# Substitutions in a minibinder against CsoR

The target is the copper-sensing transcriptional repressor CsoR from Eubacteriales.

Target sequence: MKSSSGRSENQPQNSVVEARPPEHPFVDQHQLLQGEVLTRLKKIEGQVRGVYKMIESGRSCSEIVIQLAAIRSAVNRVGATVLTCHMAEIIENNTKDNKDIHASLNEFMDVFKKFS

Starting binder: SVNVRAMTAKEISDYLDEELDELGPFLTLSDQVLMMVAKLFREKGIPDEEVEELIAELKEQVEEHEEERQ

Predicted complex (target, then binder):
């Protein structure tokens, strides 16, 4: 821990920040996610900008649909990765609490339904 | 010893590439997730027969959800 050697009370360490809580506990593993997921998100961002330009320039609908399908596939791969990390965290937390593994399935489905 | 092992995003992505590479382009999001969750269960030490039962249960919930979206 030992992190707080700065004047961080105003900003960094305080969740004042933000209004938004972390969405998932594996945020403690953010560095494990940043390398892979952020790289894929950067690529998706470029693909979305590409579609925007294709539409502005009047490219054919078939060309646009093909690019949209590629974007969907890339998002789905990121989604599968993040959902699986979420399941891993649910299982870990429920094992520590001696909860039944079926509780983990139910918790997972709550989030999966929002994405799928 | 059980490491505090949450799989990294890279490990998960590499697993999908390595375990699903011949089927990956044809798999839905649901299929990919079910396969990855099965691997997580096995890594947690759950016996294969029990993993298959848990995955079947999860798959039923996924299929019910997909039908409701129709």
């Amino acid at each position: 821990m030992k992190s707080s050697s700065g004047r961080s009370e105003n900003q960094p360490q305080n969740s004042v920040v933000e209004a938004r809580p972390p969405e998932h506990p594996f945020v403690d593993q953010h560095q494990l996610l940043q390398g892979e997921v952020l790289t894929r998100l950067k690529k998706i961002e470029g693909q979305v900008r590409g579609v925007y330009k294709m539409i502005e320039s009047g490219r054919s609908c078939s060309e646009i649909v093909i690019q949209l399908a590629a974007i969907r596939s890339a998002v789905n791969r990121v989604g599968a990765t993040v959902l699986t990390c979420h399941m891993a965290e649910i299982i870990e937390n429920n094992t520590k609490d001696n909860k039944d593994i079926h509780a983990s399935l139910n918790e997972f489905m709550d989030v999966f339904k929002k994405f799928s | 010893s059980v490491n505090v092992r949450a799989m990294t995003a890279k490990e998960i992505s590499d697993y999908l590439d390595e375990e699903l590479d011949e089927l990956g382009p044809f798999l839905t999001l649901s299929d990919q997730v079910l396969m990855m969750v099965a691997k997580l269960f096995r890594e947690k030490g759950i016996p294969d027969e029990e993993v298959e039962e848990l995955i079947a249960e999860l798959k039923e919930q996924v299929e019910e959800h997909e039908e409701e979206r129709q």

All structures and effects here come from computation, not experiment.

## 1. F41R

Q: Is predicted binding preserved in the F41R variant?

A: No, it's reduced. Phe41, on binder helix 3, rests against the target's Ile91, Ile101 and Leu105. The arginine design cannot be placed reliably, plausibly because a charge suits this hydrophobic patch poorly. The starting design remains the incumbent, the best so far.

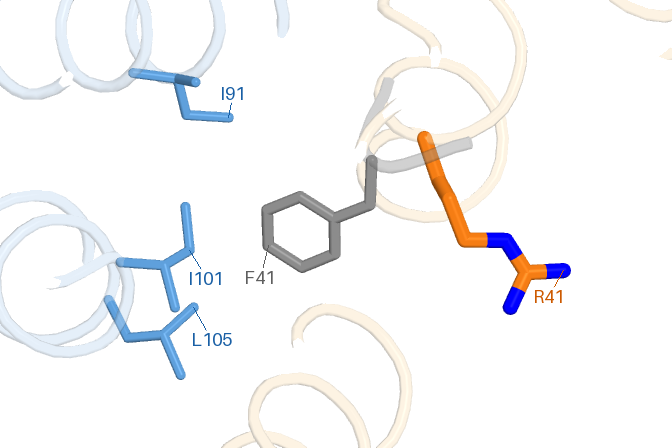
F41R laid onto the earlier pose, with the old side chain gray, the new one orange and target Ile91, Ile101 and Leu105 blue. Each close-up shows one of several predicted models, with close polar atoms joined by dashes; a bond that most other predictions lack is treated as absent in the text.

## 2. L54F

Q: In which direction does L54F shift affinity?

A: Neither; predicted affinity is essentially unchanged. Leu54, on binder helix 4, meets target Ile101 and His102, whereas phenylalanine meets Met87, Ile101 and Leu105. Binder Met36 gains target Ala80, but binder Leu58 loses target Met109, so the changes may cancel. Leu54 stays.

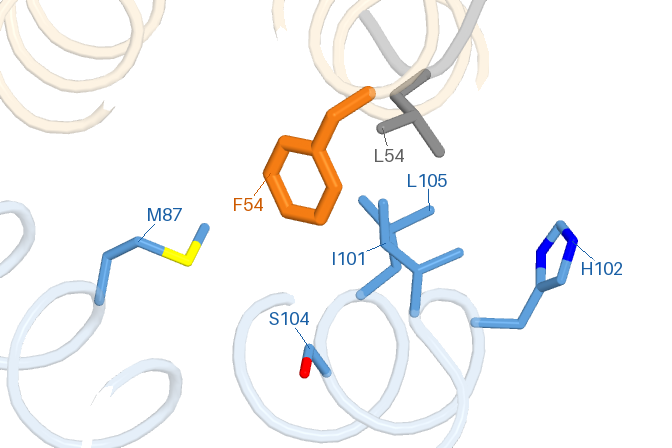
L54F with target Met87, Ile101, His102 and Leu105.

## 3. R69Q

Q: What's the likely effect of R69Q?

A: No real change is predicted. Arg69, on binder helix 4, hydrogen-bonds to the backbone of target Ser116, a residue glutamine only grazes. That bond seems to matter little. The incumbent stands.

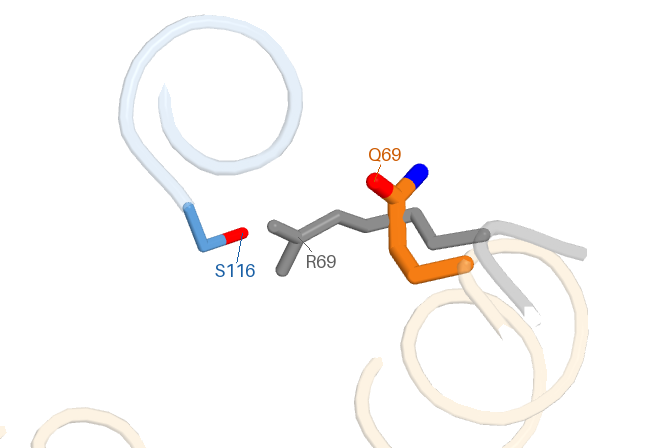
R69Q with target Ser116.

## 4. Q61M

Q: Summarise the binding consequence of Q61M.

A: Enhanced binding is predicted. Gln61, on binder helix 4, lies against target Met109. Methionine also reaches target Leu105 and Asn106, while binder Met36 gains target Ala80 and Thr81. A flexible nonpolar chain probably covers this largely hydrophobic surface better than an amide. Q61M is carried forward.

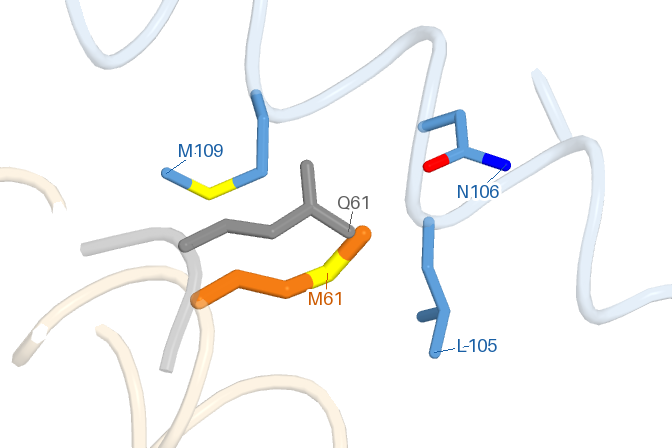
Q61M with target Leu105, Asn106 and Met109.

## 5. Q32L

Q: Might Q32L make this a weaker binder?

A: Not weaker, just about equivalent in prediction. Gln32, on binder helix 3, brushes target Asn76, Arg77 and Ala80. Leucine settles against Asn76 alone, apparently adding little. The incumbent keeps Gln32.

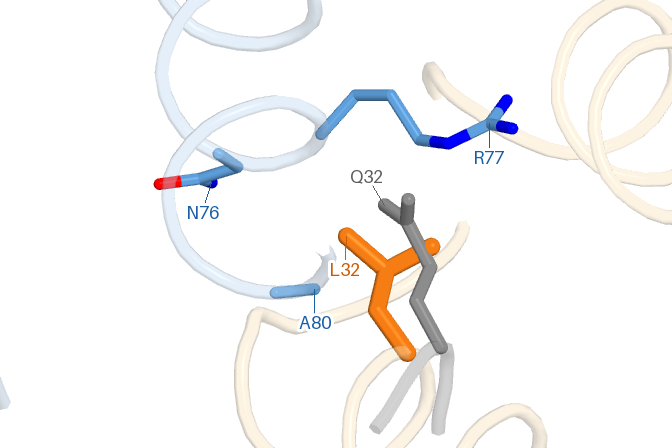
Q32L with target Asn76, Arg77 and Ala80.

## 6. A9S

Q: Is predicted binding preserved with A9S?

A: Yes, essentially preserved. Ala9, on binder helix 1, has no persistent target contact in the incumbent, and serine makes none either. The substitution is set aside.

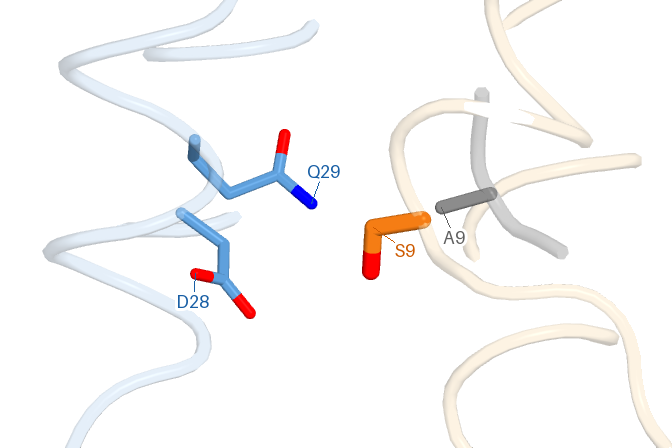
A9S with target Asp28 and Gln29.

## 7. L58V

Q: Predict the direction in which L58V shifts affinity.

A: Downward; affinity is expected to drop. Leu58, on binder helix 4, sits against target Phe108 and Met109. The valine design has no dependable pose. Its shorter, β-branched side chain may reach those residues poorly and favor the helix less. Leu58 stays.

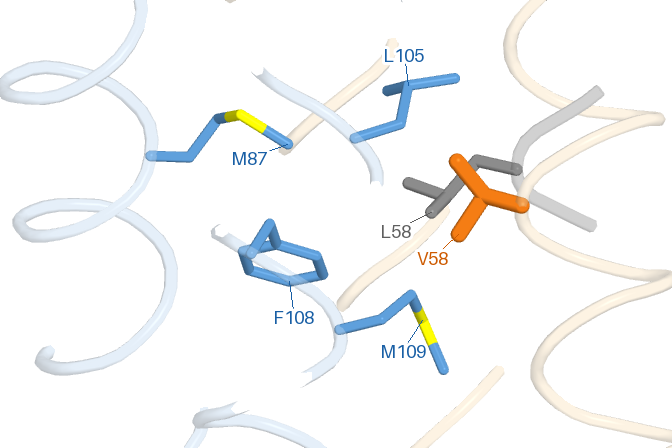
L58V with target Met87, Leu105, Phe108 and Met109.

## 8. F41M

Q: What's the likely effect of F41M?

A: Likely no real change in computed binding. In the incumbent, Phe41 contacts target Met87 and Ile91, while methionine only skims Ile91 and Leu105. Taken with F41R, this suggests that nonpolar character matters more here than the ring. Phe41 is retained.

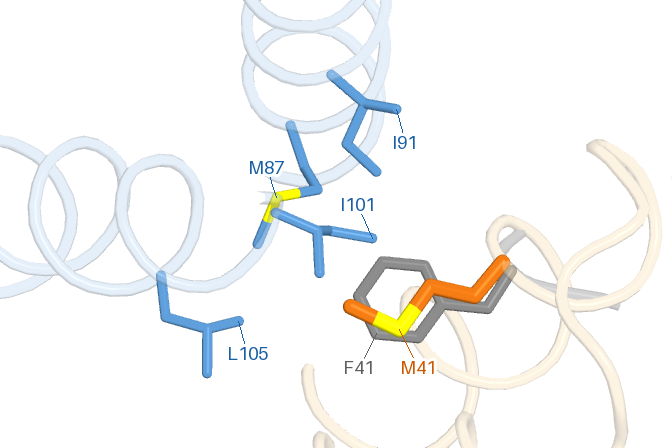
F41M with target Met87, Ile91, Ile101 and Leu105.

## 9. L16S

Q: Summarise what L16S does to binding.

A: Predicted binding is greatly enhanced. Neither the incumbent's leucine nor serine holds a target contact from this binder loop, so contacts don't explain the gain. A small polar residue may suit the loop's shape or exposure better. L16S joins Q61M in the incumbent.

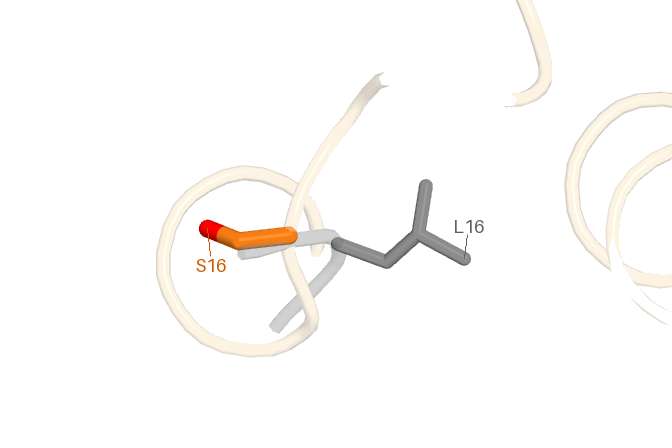
L16S, with the old binder laid onto the new pose and no target residue close enough to draw.

## 10. L58K

Q: Could you tell me whether L58K weakens binding?

A: Yes, it is predicted to be far weaker. Binder Leu58 lies against target Phe108 and Met109, and with lysine no trustworthy pose emerges. Burying a charge there probably costs more than shortening the side chain to valine. The incumbent stands.

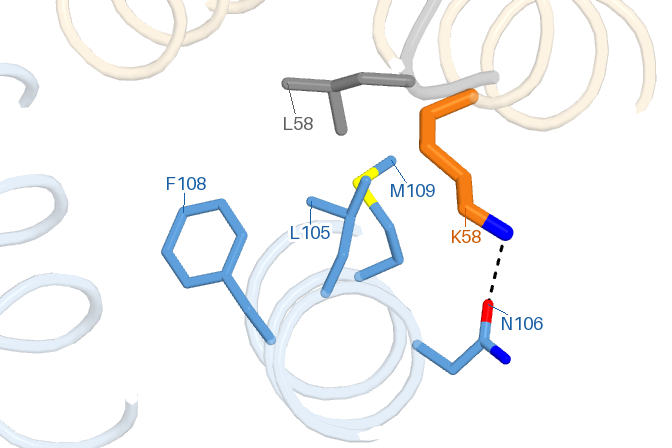
L58K with target Leu105, Asn106, Phe108 and Met109.

## 11. L29M

Q: Does L29M preserve predicted binding?

A: Yes, essentially. Leu29, on binder helix 3, touches target Asn76, Ala80, Phe115 and Ser116. Methionine trades Ala80 for target Leu83, which binder Val33 also gains. Either hydrophobic chain seems to fit, and Leu29 stays.

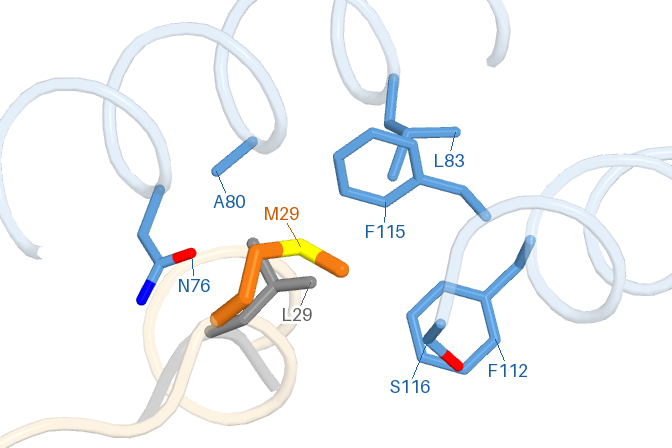
L29M with target Asn76, Ala80, Leu83, Phe115 and Ser116.

## 12. Q32L

Q: Which way does Q32L shift affinity in the current incumbent?

A: Upward; predicted affinity rises. Where binder Gln32 brushes target Asn76, Arg77 and Ala80, leucine now rests on Arg77 and Ala80, presumably using arginine's nonpolar stem. Binder Leu29 and Met36 lose target Ala80 and Thr84, respectively. Only L16S separates this from design 5, so the loop may influence how leucine sits. Q32L is carried forward.

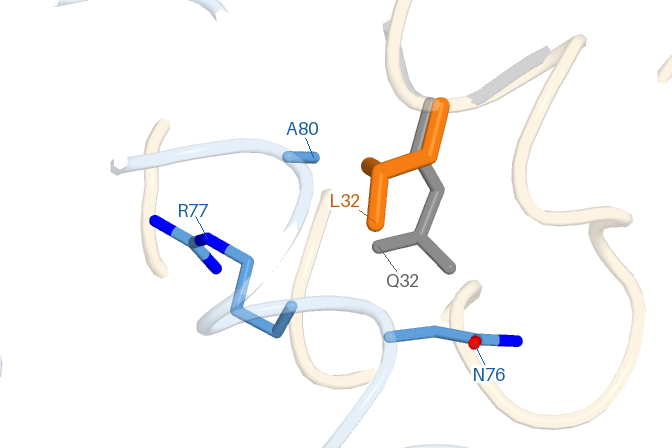
Q32L with target Asn76, Arg77 and Ala80.

## 13. E50N

Q: What effect is expected from E50N?

A: Likely no real change. Glu50, on binder helix 4, scarcely reaches target Ile101, and asparagine has no lasting contact, so there seems little to lose. Glu50 stays.

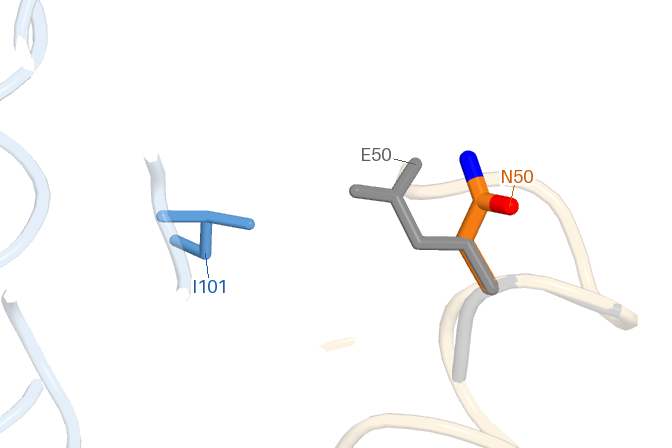
E50N with target Ile101.

## 14. L20Q

Q: Summarise the binding consequence of L20Q.

A: Reduced binding is predicted. Leu20, on binder helix 2, leans on target Arg77. Glutamine keeps that contact and adds a hydrogen bond, which may not repay the cost of shedding water. Among other shifts, binder Leu32 trades target Ala80 for Asn76, and binder Leu54 loses target His102. Leu20 stays.

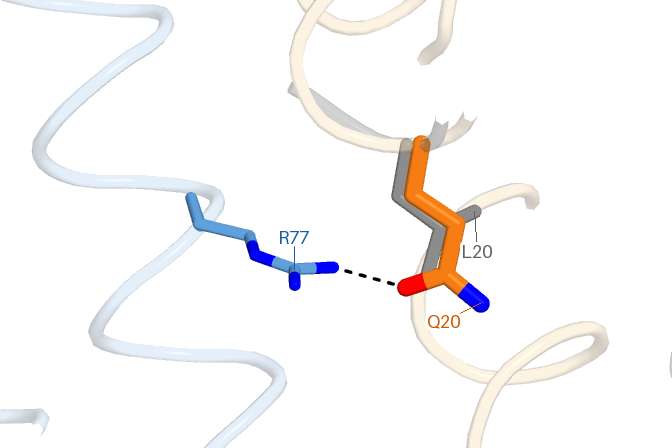
L20Q with target Arg77.

## 15. M36I

Q: Would M36I make this a weaker binder?

A: Yes, weaker by prediction. Met36, on binder helix 3, covers target Ala80 and Thr81, whereas isoleucine meets Thr84 instead. The branched chain probably cannot follow methionine's path across the target helix. The incumbent stands.

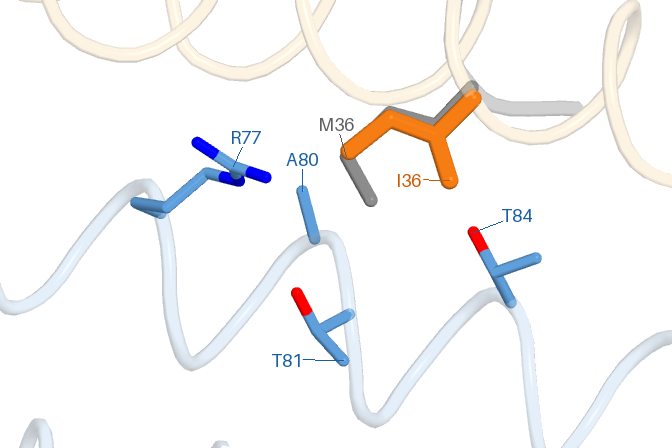
M36I with target Arg77, Ala80, Thr81 and Thr84.

## 16. L32D

Q: Is predicted binding preserved in the L32D variant?

A: No, it's sharply reduced. Binder Leu32 rests on target Arg77 and Ala80. Aspartate keeps Ala80 and forms a salt bridge with Arg77, but binder Asp17 loses its own salt bridge and backbone hydrogen bond to that arginine. The new charge seems to displace an existing partner while sacrificing nonpolar packing. Leu32 stays.

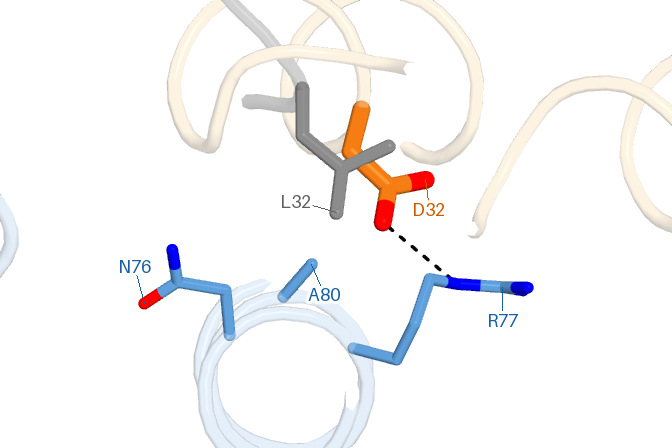
L32D with target Asn76, Arg77 and Ala80.

## 17. L20F

Q: Predict the direction in which L20F shifts affinity.

A: Downward; computed affinity drops. Like binder Leu20, phenylalanine lies against target Arg77, but binder Asp17 loses its salt bridge and backbone hydrogen bond there. The bulky ring may disturb that pairing, outweighing contacts gained by binder Leu29, Leu32 and Met36. Leu20 is retained.

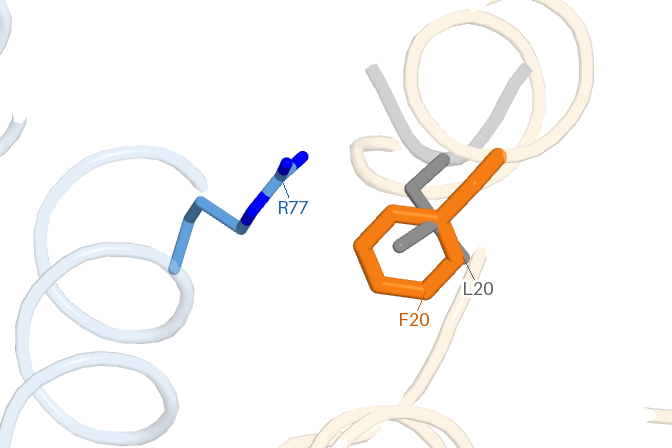
L20F with target Arg77, the old binder laid onto the new pose.

## What this target wants from a binder

The best design carries L16S, Q32L and Q61M. It ranks far above the start, and its interface is predicted with confidence.

Final sequence: SVNVRAMTAKEISDYSDEELDELGPFLTLSDLVLMMVAKLFREKGIPDEEVEELIAELKEMVEEHEEERQ

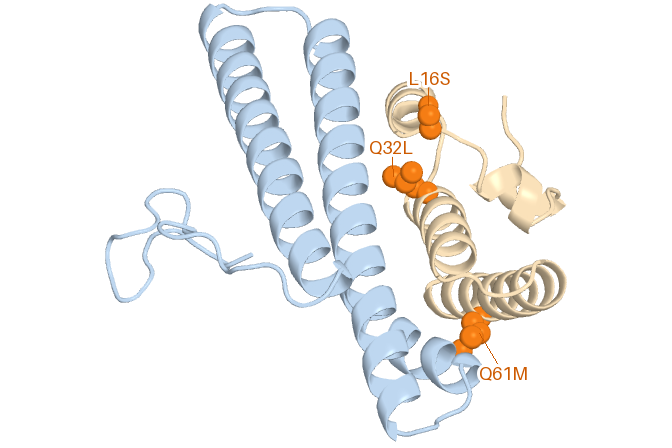
The final complex, with the target pale blue, the binder pale orange and side chains that differ from the start as orange spheres.

The predictions favor nonpolar side chains along binder helices 3 and 4. Leu58 and Met61 cover the target's Leu105, Phe108 and Met109, while binder Met36 spans target Ala80 and Thr81. Binder positions 29, 41 and 54 are more forgiving, each accepting another hydrophobic residue.

Around target Arg77, they favor leucine at binder positions 20 and 32, with binder Asp17 and Asp21 supplying the salt bridges. Serine is preferred to leucine at binder loop position 16, and the benefit of Leu32 appears only alongside it.

They disfavor positive charge at binder positions 41 and 58, β-branched replacements at 36 and 58, glutamine or phenylalanine at 20, and aspartate at 32. A new hydrogen bond or salt bridge is best judged together with the contacts it displaces.